Interviewer: What surface does this nanobody cover on its target?

Designer: A mostly helical patch of S-adenosylmethionine decarboxylase proenzyme from Planctomycetota, where charged and polar side chains lie beside hydrophobic ones. The structures and every change in binding described here are computed, not measured.

Interviewer: The target sequence is: MALLGKHIILEMKGCCRDIINNVSSVKNILEKATEISNATLVDVICHHFSPYGITGVAILAESHISIHTWPEHEYAAVDIFLCGSTMNPHNAASYISQAFHAKETFTMELRRGDFLLHEAENSLPSIYP

The starting nanobody is: EVQLVESGGRLVRTGGSLRLSCAASGDTSNVLFMGWFRQAPGKEREVVAEIGVRTGTTWHADFVKGRFTISRDNAKNTVYLQMNSLKPEDTAVYYCAALGIGSSGRATYHWGQGTQVTVSS

Structure prediction before any mutation:
């Protein structure tokens, strides 16, 4: 059985302050990231926290892309969750990093639904401490 | 590889109009967006307007909204930037850009050499 989804956690340092604090820019970047990942956009909702910071979510047929920005730290945190086998969340992460002019990035990929794939054959590792 | 050739940059007076053109050639099969960026001396390159190659959807930066219009001729693989009501602040080198996905899956911008737009008082 294929994975239910891939979840990319993207950390971006050294972002352009003006871009990560601009609602029109963030919304456009999320919309383009959706097309780049081969996903289907349902809606984009962004909220600007005066004077600094944006939370944005692209609602996708295949899941979501979300962002929160801290212009005062030149930092943004993104999660990209895509559940289609034809989707490529790494394409979206690469684009987003370039679009915000991030000087440094860190990514981590999580497999979603893996817990369900192991249920019949063996014990899963504990996910509680 | 995509090749981009810009044209149309010149000196114009405040309030004037100008149309930039960018012809794309070479391997354009993986290009998803085309657009225009600009760079004034001492500033970072910034996006002005973009158009989706497949969708035709356009986006314009707030600082040019209502004054600049991006368009594309699909048959000629050419994008245009119609620039109206020009201001001295619009003075910059304007770059055509194409955003494509390479074989590695990485989104990559391809750039033209740039065309100078100068807006005088």
């Amino acid at each position: 059985m294929a994975l239910l989804g891939k979840h990319i956690i993207l950390e971006m340092k050294g972002c352009c302050r003006d871009i990560i604090n601009n609602v029109s820019s963030v919304k456009n970047i999320l919309e383009k990231a959706t097309e780049i990942s081969n996903a289907t956009l349902v809606d984009v909702i962004c909220h600007h926290f005066s004077p600094y910071g944006i939370t944005g979510v692209a609602i996708l047929a295949e899941s979501h892309i979300s962002i929160h920005t801290w212009p005062e730290h030149e930092y943004a945190a993104v999660d990209i969750f895509l559940c289609g086998s034809t989707m490529n969340p790494h394409n979206a992460a690469s684009y987003i990093s370039q679009a915000f002019h991030a000087k440094e990035t860190f990514t981590m990929e999580l497999r979603r639904g893996d817990f369900l794939l192991h249920e019949a054959e063996n014990s899963l590792p504990s996910i509680y401490p | 590889e995509v090749q981009l050739v810009e044209s149309g940059g010149r000196l114009v007076r405040t309030g004037g109009s100008l149309r930039l053109s960018c012809a794309a050639s070479g391997d354009t099969s993986n290009v998803l967006f085309m657009g225009w960026f600009r760079q004034a001396p001492g500033k970072e390159r910034e996006v002005v307007a973009e158009i989706g190659v497949r969708t035709g959807t356009t986006w314009h930066a707030d600082f040019v909204k209502g004054r600049f219009t991006i368009s594309r001729d699909n048959a000629k693989n050419t994008v245009y930037l119609q620039m109206n009501s020009l201001k001295p602040e619009d003075t910059a080198v304007y770059y055509c850009a194409a955003l494509g996905i390479g074989s590695s899956g990485r989104a990559t911008y391809h750039w033209g050499q740039g065309t100078q737009v100068t807006v005088s008082s």

Numbering is sequential along each chain, with no antibody scheme. Each step is compared with the parent, the best design so far. What does Ala107→Asn do in the binder's CDR3?

Designer: It gives a large predicted loss. Ala107 hydrogen-bonds through its backbone to the target's Gln98, but with asparagine the nanobody cannot be placed reliably. A backbone that close to the target may leave little room for a larger side chain.

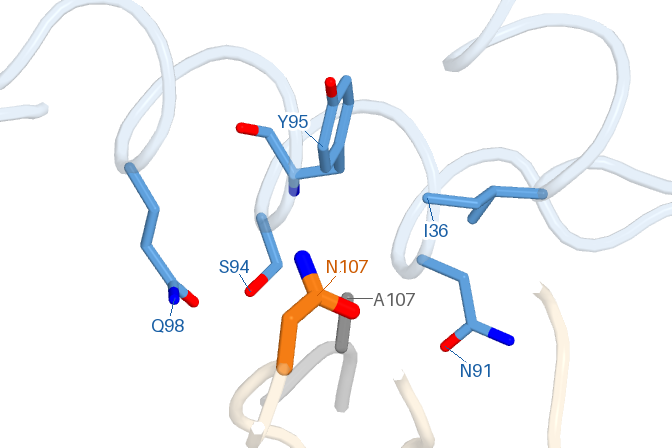
Ala107→Asn near the target's Asn91, Ser94 and Gln98, with the old side chain gray, the new one orange and target residues blue. Here and below, any dashes link polar atoms that lie close in one sampled model; only those that persist from model to model count as bonds in the text.

Interviewer: And Leu99→Phe, in the same loop?

Designer: The modelled interaction gets stronger, and this becomes the parent. Leucine rests against the target's Tyr95, while phenylalanine reaches Ile36 too, probably filling the hydrophobic space between them. Elsewhere, the binder's Thr55 now touches and hydrogen-bonds to target Glu35. The binder's Trp59 switches its hydrogen bond from target Ser24 to Glu31, and its Glu50 loses one to target Asn28.

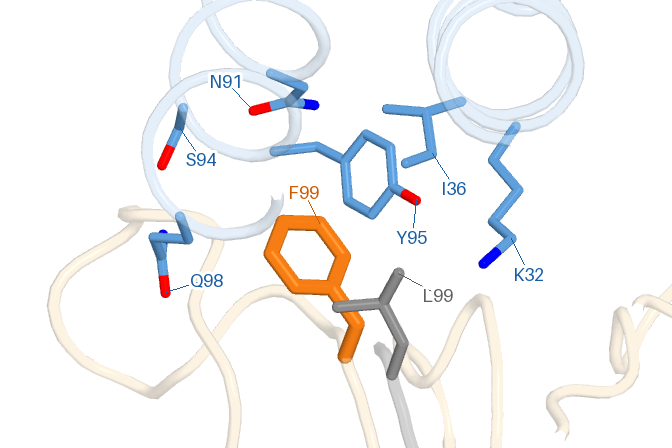
Leu99→Phe among the target's Lys32, Ile36, Ser94 and Tyr95.

Interviewer: What about Trp59→Tyr, in CDR2?

Designer: Predicted binding is about the same, so tryptophan stays. It lies against the target's Asn28, Glu31 and Lys32 and hydrogen-bonds to Glu31. Tyrosine loses that bond and the Asn28 contact, which suggests that an aromatic ring over Glu31 and Lys32 does most of the job.

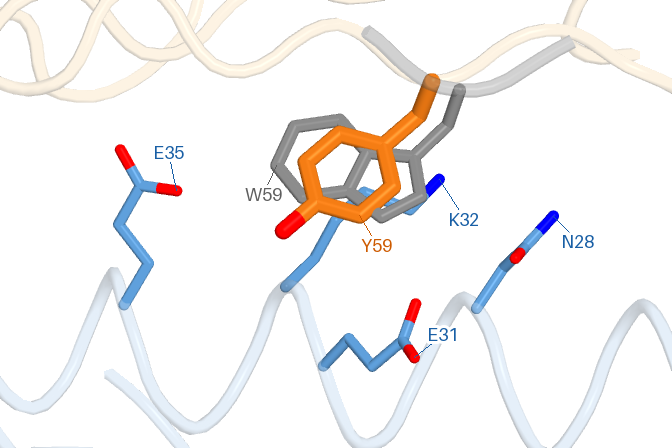
Trp59→Tyr beside the target's Asn28, Glu31, Lys32 and Glu35.

Interviewer: How does Thr55→Tyr fare, also in CDR2?

Designer: It is a much poorer predicted binder. Both side chains touch the target's Glu35, but only threonine hydrogen-bonds to it. Tyrosine's hydroxyl sits at the far end of a bulky ring, presumably too far out to take over.

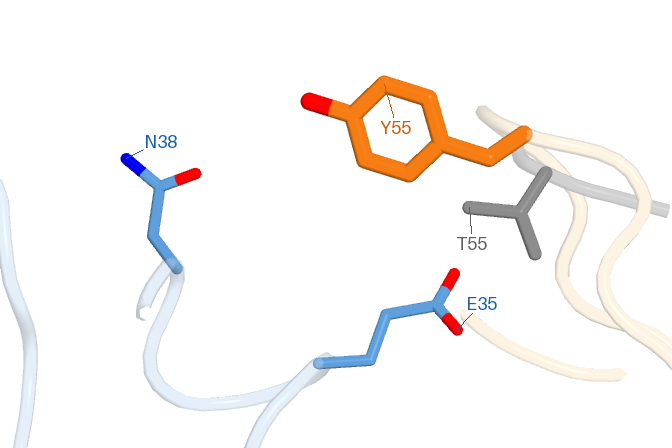
Thr55→Tyr with the target's Glu35 and Asn38.

Interviewer: What happens in CDR1 with Leu32→Thr?

Designer: The modelled interaction holds steady, and the parent is kept. Leucine contacts the target's Ile36, and threonine contacts both Ile36 and Glu35. A smaller, more polar residue seems adequate here, though the added contact brings no evident benefit.

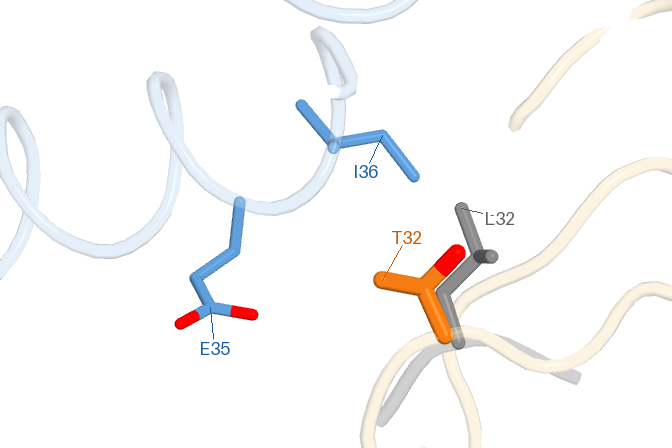
Leu32→Thr next to the target's Glu35 and Ile36.

Interviewer: And Trp59→Glu?

Designer: That is predicted to weaken binding sharply. Tryptophan covers the target's Asn28, Glu31 and Lys32, whereas the variant has no dependable bound arrangement. Losing the ring and bringing a negative charge near Glu31 could both contribute.

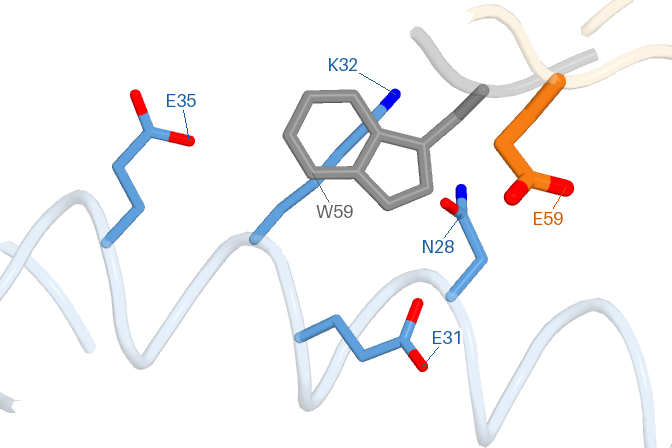
Trp59→Glu near the target's Asn28, Glu31 and Lys32.

Interviewer: Back in CDR3, what does Ala107→Val do?

Designer: The modelled interaction gets far weaker. In this parent, alanine nestles against the target's Asn91 while its backbone hydrogen-bonds to Ser94 and Gln98. The valine complex is too uncertain to read, but a branched side chain might push that backbone away from the helix.

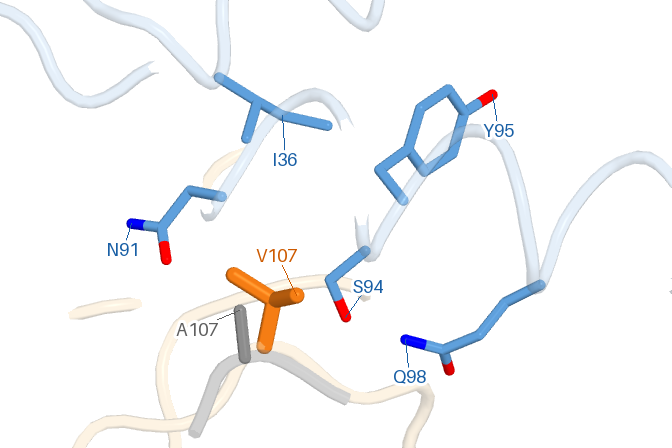
Ala107→Val with the target's Asn91, Ser94 and Gln98.

Interviewer: What comes of Trp59→Arg?

Designer: A large predicted loss. Arginine might seem a natural partner for the target's Glu31, to which tryptophan hydrogen-bonds, yet no trustworthy placement emerges. The target's Lys32 is close too and may repel it. Neither charge substitutes for the ring on this mixed surface.

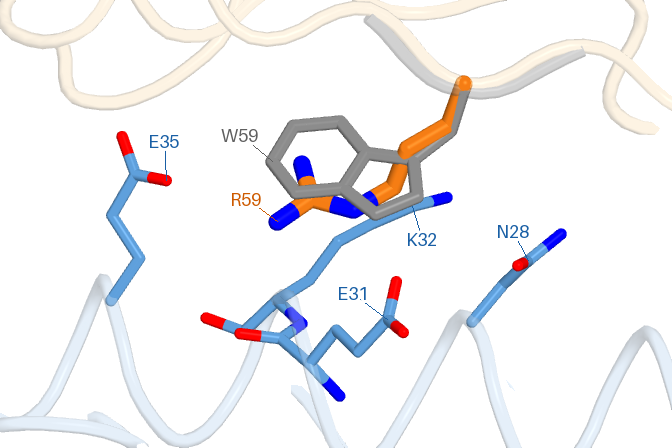
Trp59→Arg laid onto the parent's pose, with the target's Asn28, Glu31 and Lys32.

Interviewer: And Ala107→Asn, now on the parent carrying Phe99?

Designer: It is a poorer predicted binder, so alanine remains. This time the backbone bonds to the target's Ser94 and Gln98 survive, and a hydrogen bond to Asn91 replaces alanine's snug contact there. The new bond may not repay the cost of fitting a larger polar group into a tight space.

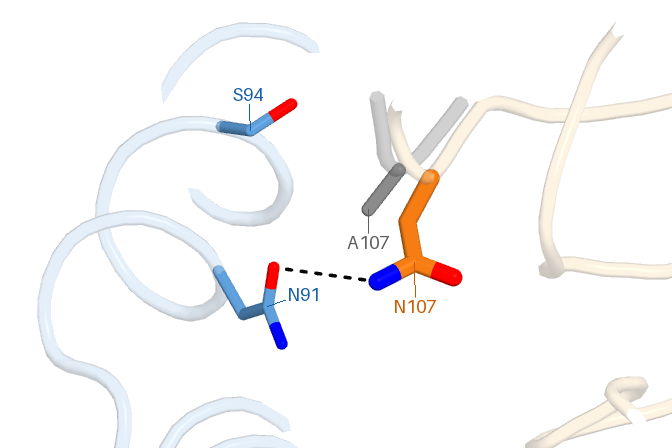
Ala107→Asn beside the target's Asn91 and Ser94.

Interviewer: How about Ile101→Val, also in CDR3?

Designer: Predicted binding hardly moves, and isoleucine stays. Either residue only grazes the target's Asn91, so trimming away a methyl group probably removes little from the interface.

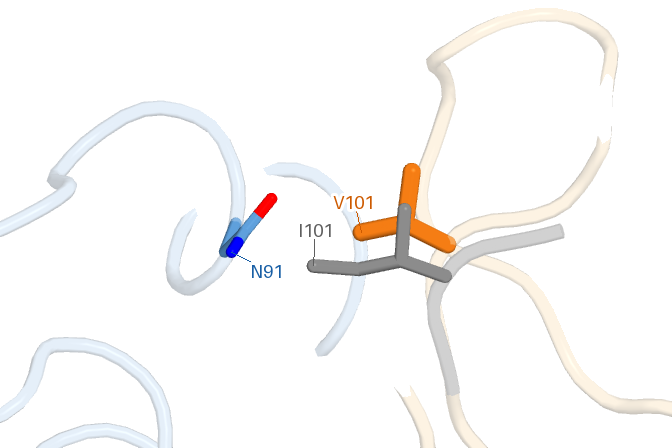
Ile101→Val near the target's Asn91.

Interviewer: What does Phe33→Leu do in CDR1?

Designer: It brings a large predicted gain and joins Phe99 in the parent. Phenylalanine contacts the target's Lys32, Glu35 and Ile36; leucine keeps Lys32 and Ile36 but trades Glu35 for Tyr95. In CDR2, the backbones of Val53 and Arg54 gain hydrogen bonds to target Glu35, and Arg54 also bonds to the backbone of target Thr34. The binder's framework Glu44 loses its bond to target His101. The smaller side chain plausibly lets CDR2 settle closer to the helix.

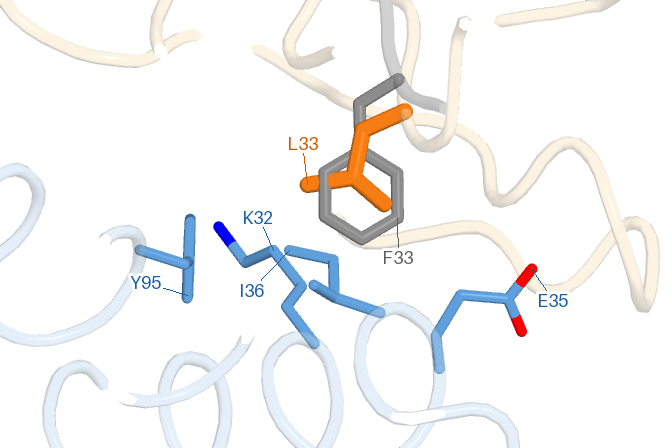
Phe33→Leu among the target's Lys32, Glu35, Ile36 and Tyr95.

Interviewer: From that parent, the next step is Phe99→Val. What follows?

Designer: Binding is predicted to weaken greatly. Phenylalanine now spans the target's Ile36, Ser94 and Tyr95, while valine leaves the binder's position unresolved. Valine is hydrophobic too, but is likely too short to bridge those residues.

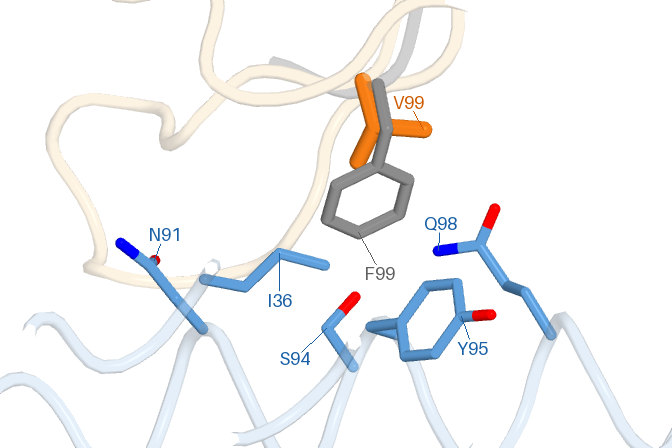
Phe99→Val laid onto the parent's pose, with the target's Ile36, Ser94 and Tyr95.

Interviewer: And Leu32→Met?

Designer: There is no appreciable predicted change, so the mutation is not carried forward. Methionine meets the target's Ile36 just as leucine does, and its longer, more flexible chain finds no additional partner.

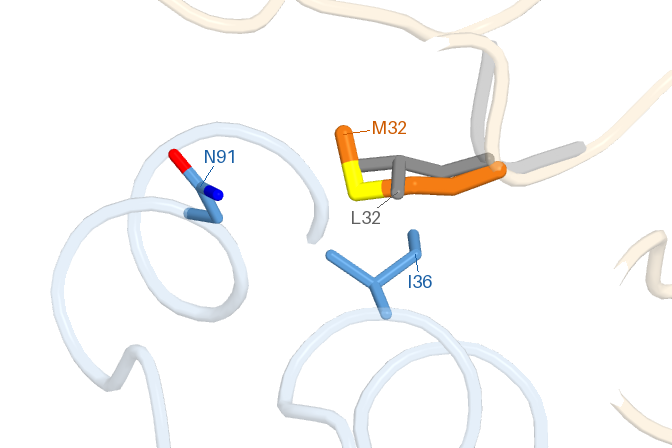
Leu32→Met with the target's Ile36 and Asn91.

Interviewer: What about Tyr109→Leu, in CDR3?

Designer: The variant is a far poorer predicted binder. Tyr109 leans against the target's Tyr95, and with leucine the complex cannot be modelled with any certainty. An aliphatic side chain may be unable to reproduce the contact between two aromatic residues.

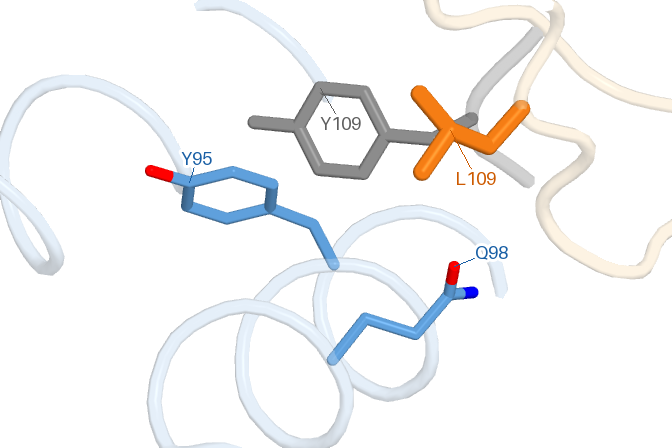
Tyr109→Leu laid onto the parent's pose, beside the target's Tyr95 and Gln98.

Interviewer: How does Leu32→Asn compare with the parent?

Designer: They are about level in predicted binding, and leucine is retained. Even polar asparagine keeps the contact with the target's Ile36. Taken with threonine and methionine, this suggests a position that is fairly indifferent to side-chain chemistry.

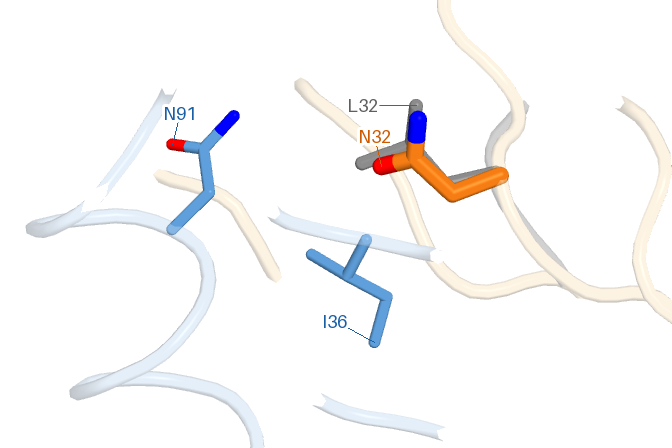
Leu32→Asn near the target's Ile36 and Asn91.

Interviewer: What is the result of Trp59→Gln?

Designer: The modelled interaction gets weaker. Glutamine preserves the hydrogen bond to the target's Glu31 and the contacts with Asn28 and Lys32, but loses tryptophan's close fit against Glu31 and Glu35. Target Glu35 also gains contact with the binder's Leu33 and loses its packing with Arg54. Since tyrosine is tolerated without the hydrogen bond, a broad ring appears to matter more than that bond.

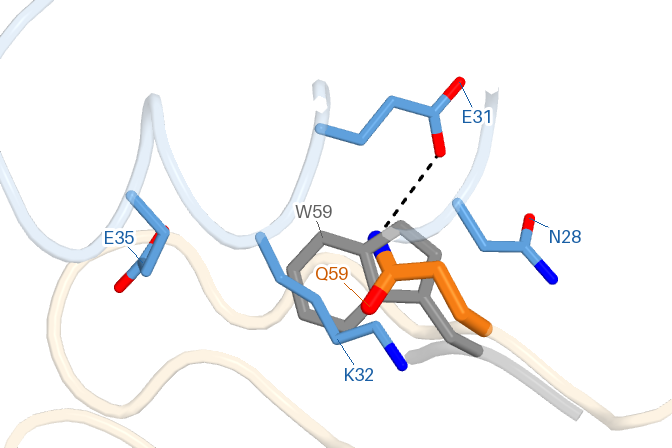
Trp59→Gln with the target's Asn28, Glu31, Lys32 and Glu35.

Interviewer: And Phe99→Ser?

Designer: The predicted loss is large. Where phenylalanine presses against the target's Ile36, Ser94 and Tyr95, serine just brushes Ile36. The nanobody shifts, and its Val53 and Arg54 lose their backbone-mediated hydrogen bonds with the target's Thr34 and Glu35. The ring thus seems to help hold CDR2 in place as well.

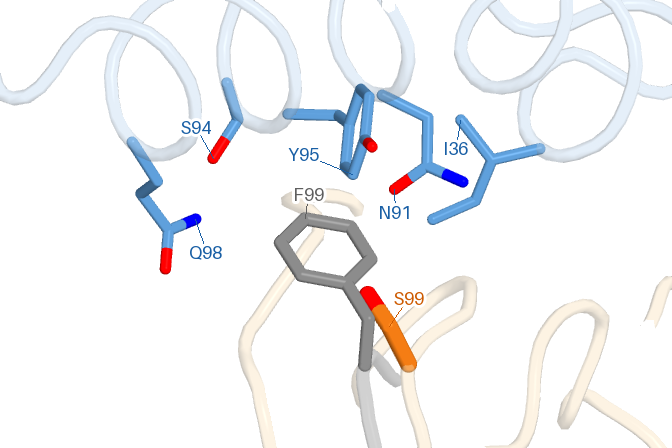
Phe99→Ser among the target's Ile36, Ser94 and Tyr95.

Interviewer: What does Tyr109→Ser do?

Designer: It is predicted to weaken binding severely. The ring that meets the target's Tyr95 is gone, and no reliable complex remains to inspect. With both leucine and serine faring badly, neither hydrophobicity nor a hydroxyl alone seems enough.

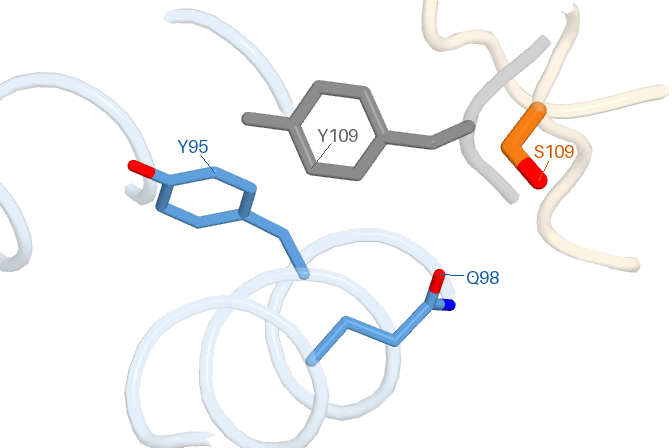
Tyr109→Ser laid onto the parent's pose, with the target's Tyr95 and Gln98.

Interviewer: Which design comes out best overall?

Designer: The one carrying Phe33→Leu/Leu99→Phe. It is a far better predicted binder than the start, and its interface is modelled with confidence.

Its sequence is: EVQLVESGGRLVRTGGSLRLSCAASGDTSNVLLMGWFRQAPGKEREVVAEIGVRTGTTWHADFVKGRFTISRDNAKNTVYLQMNSLKPEDTAVYYCAAFGIGSSGRATYHWGQGTQVTVSS

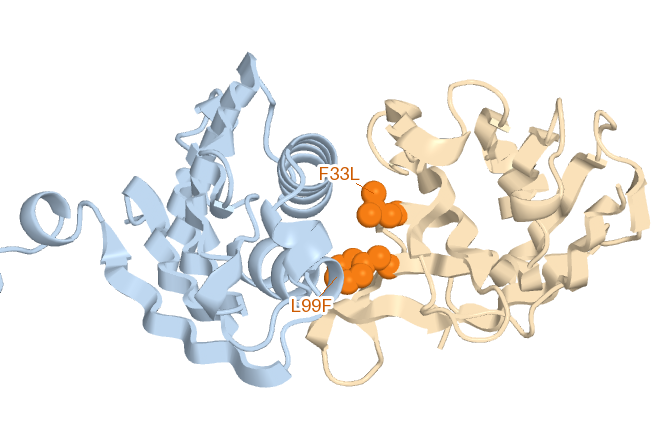
The whole final complex, with the target pale blue, the binder pale orange and the Phe33→Leu/Leu99→Phe side chains as orange spheres.

Interviewer: So what does this target want from a binder?

Designer: The predictions favor well-fitted hydrophobic cover over the target's Ile36 and Tyr95. On the binder, that means phenylalanine at 99, leucine in preference to phenylalanine at 33, and tyrosine at 109. They also favor an aromatic residue at binder position 59, tryptophan or tyrosine, lying over the target's Glu31 and Lys32.

Polar contacts surround that center. The binder's small Ala107 suits the spot where its backbone bonds to target Ser94 and Gln98, while its Val53, Arg54 and Thr55 hydrogen-bond to target Glu35. The binder's Glu50 also forms a salt bridge with target Lys32, though no mutation tests its worth.

Binder positions 32 and 101 accept the substitutions tried without predicted gain. The changes to avoid, by these predictions, are shrinking 99 or 109, enlarging 107, putting a bulky ring at 55, and replacing the ring at 59 with a charged or flexible polar side chain.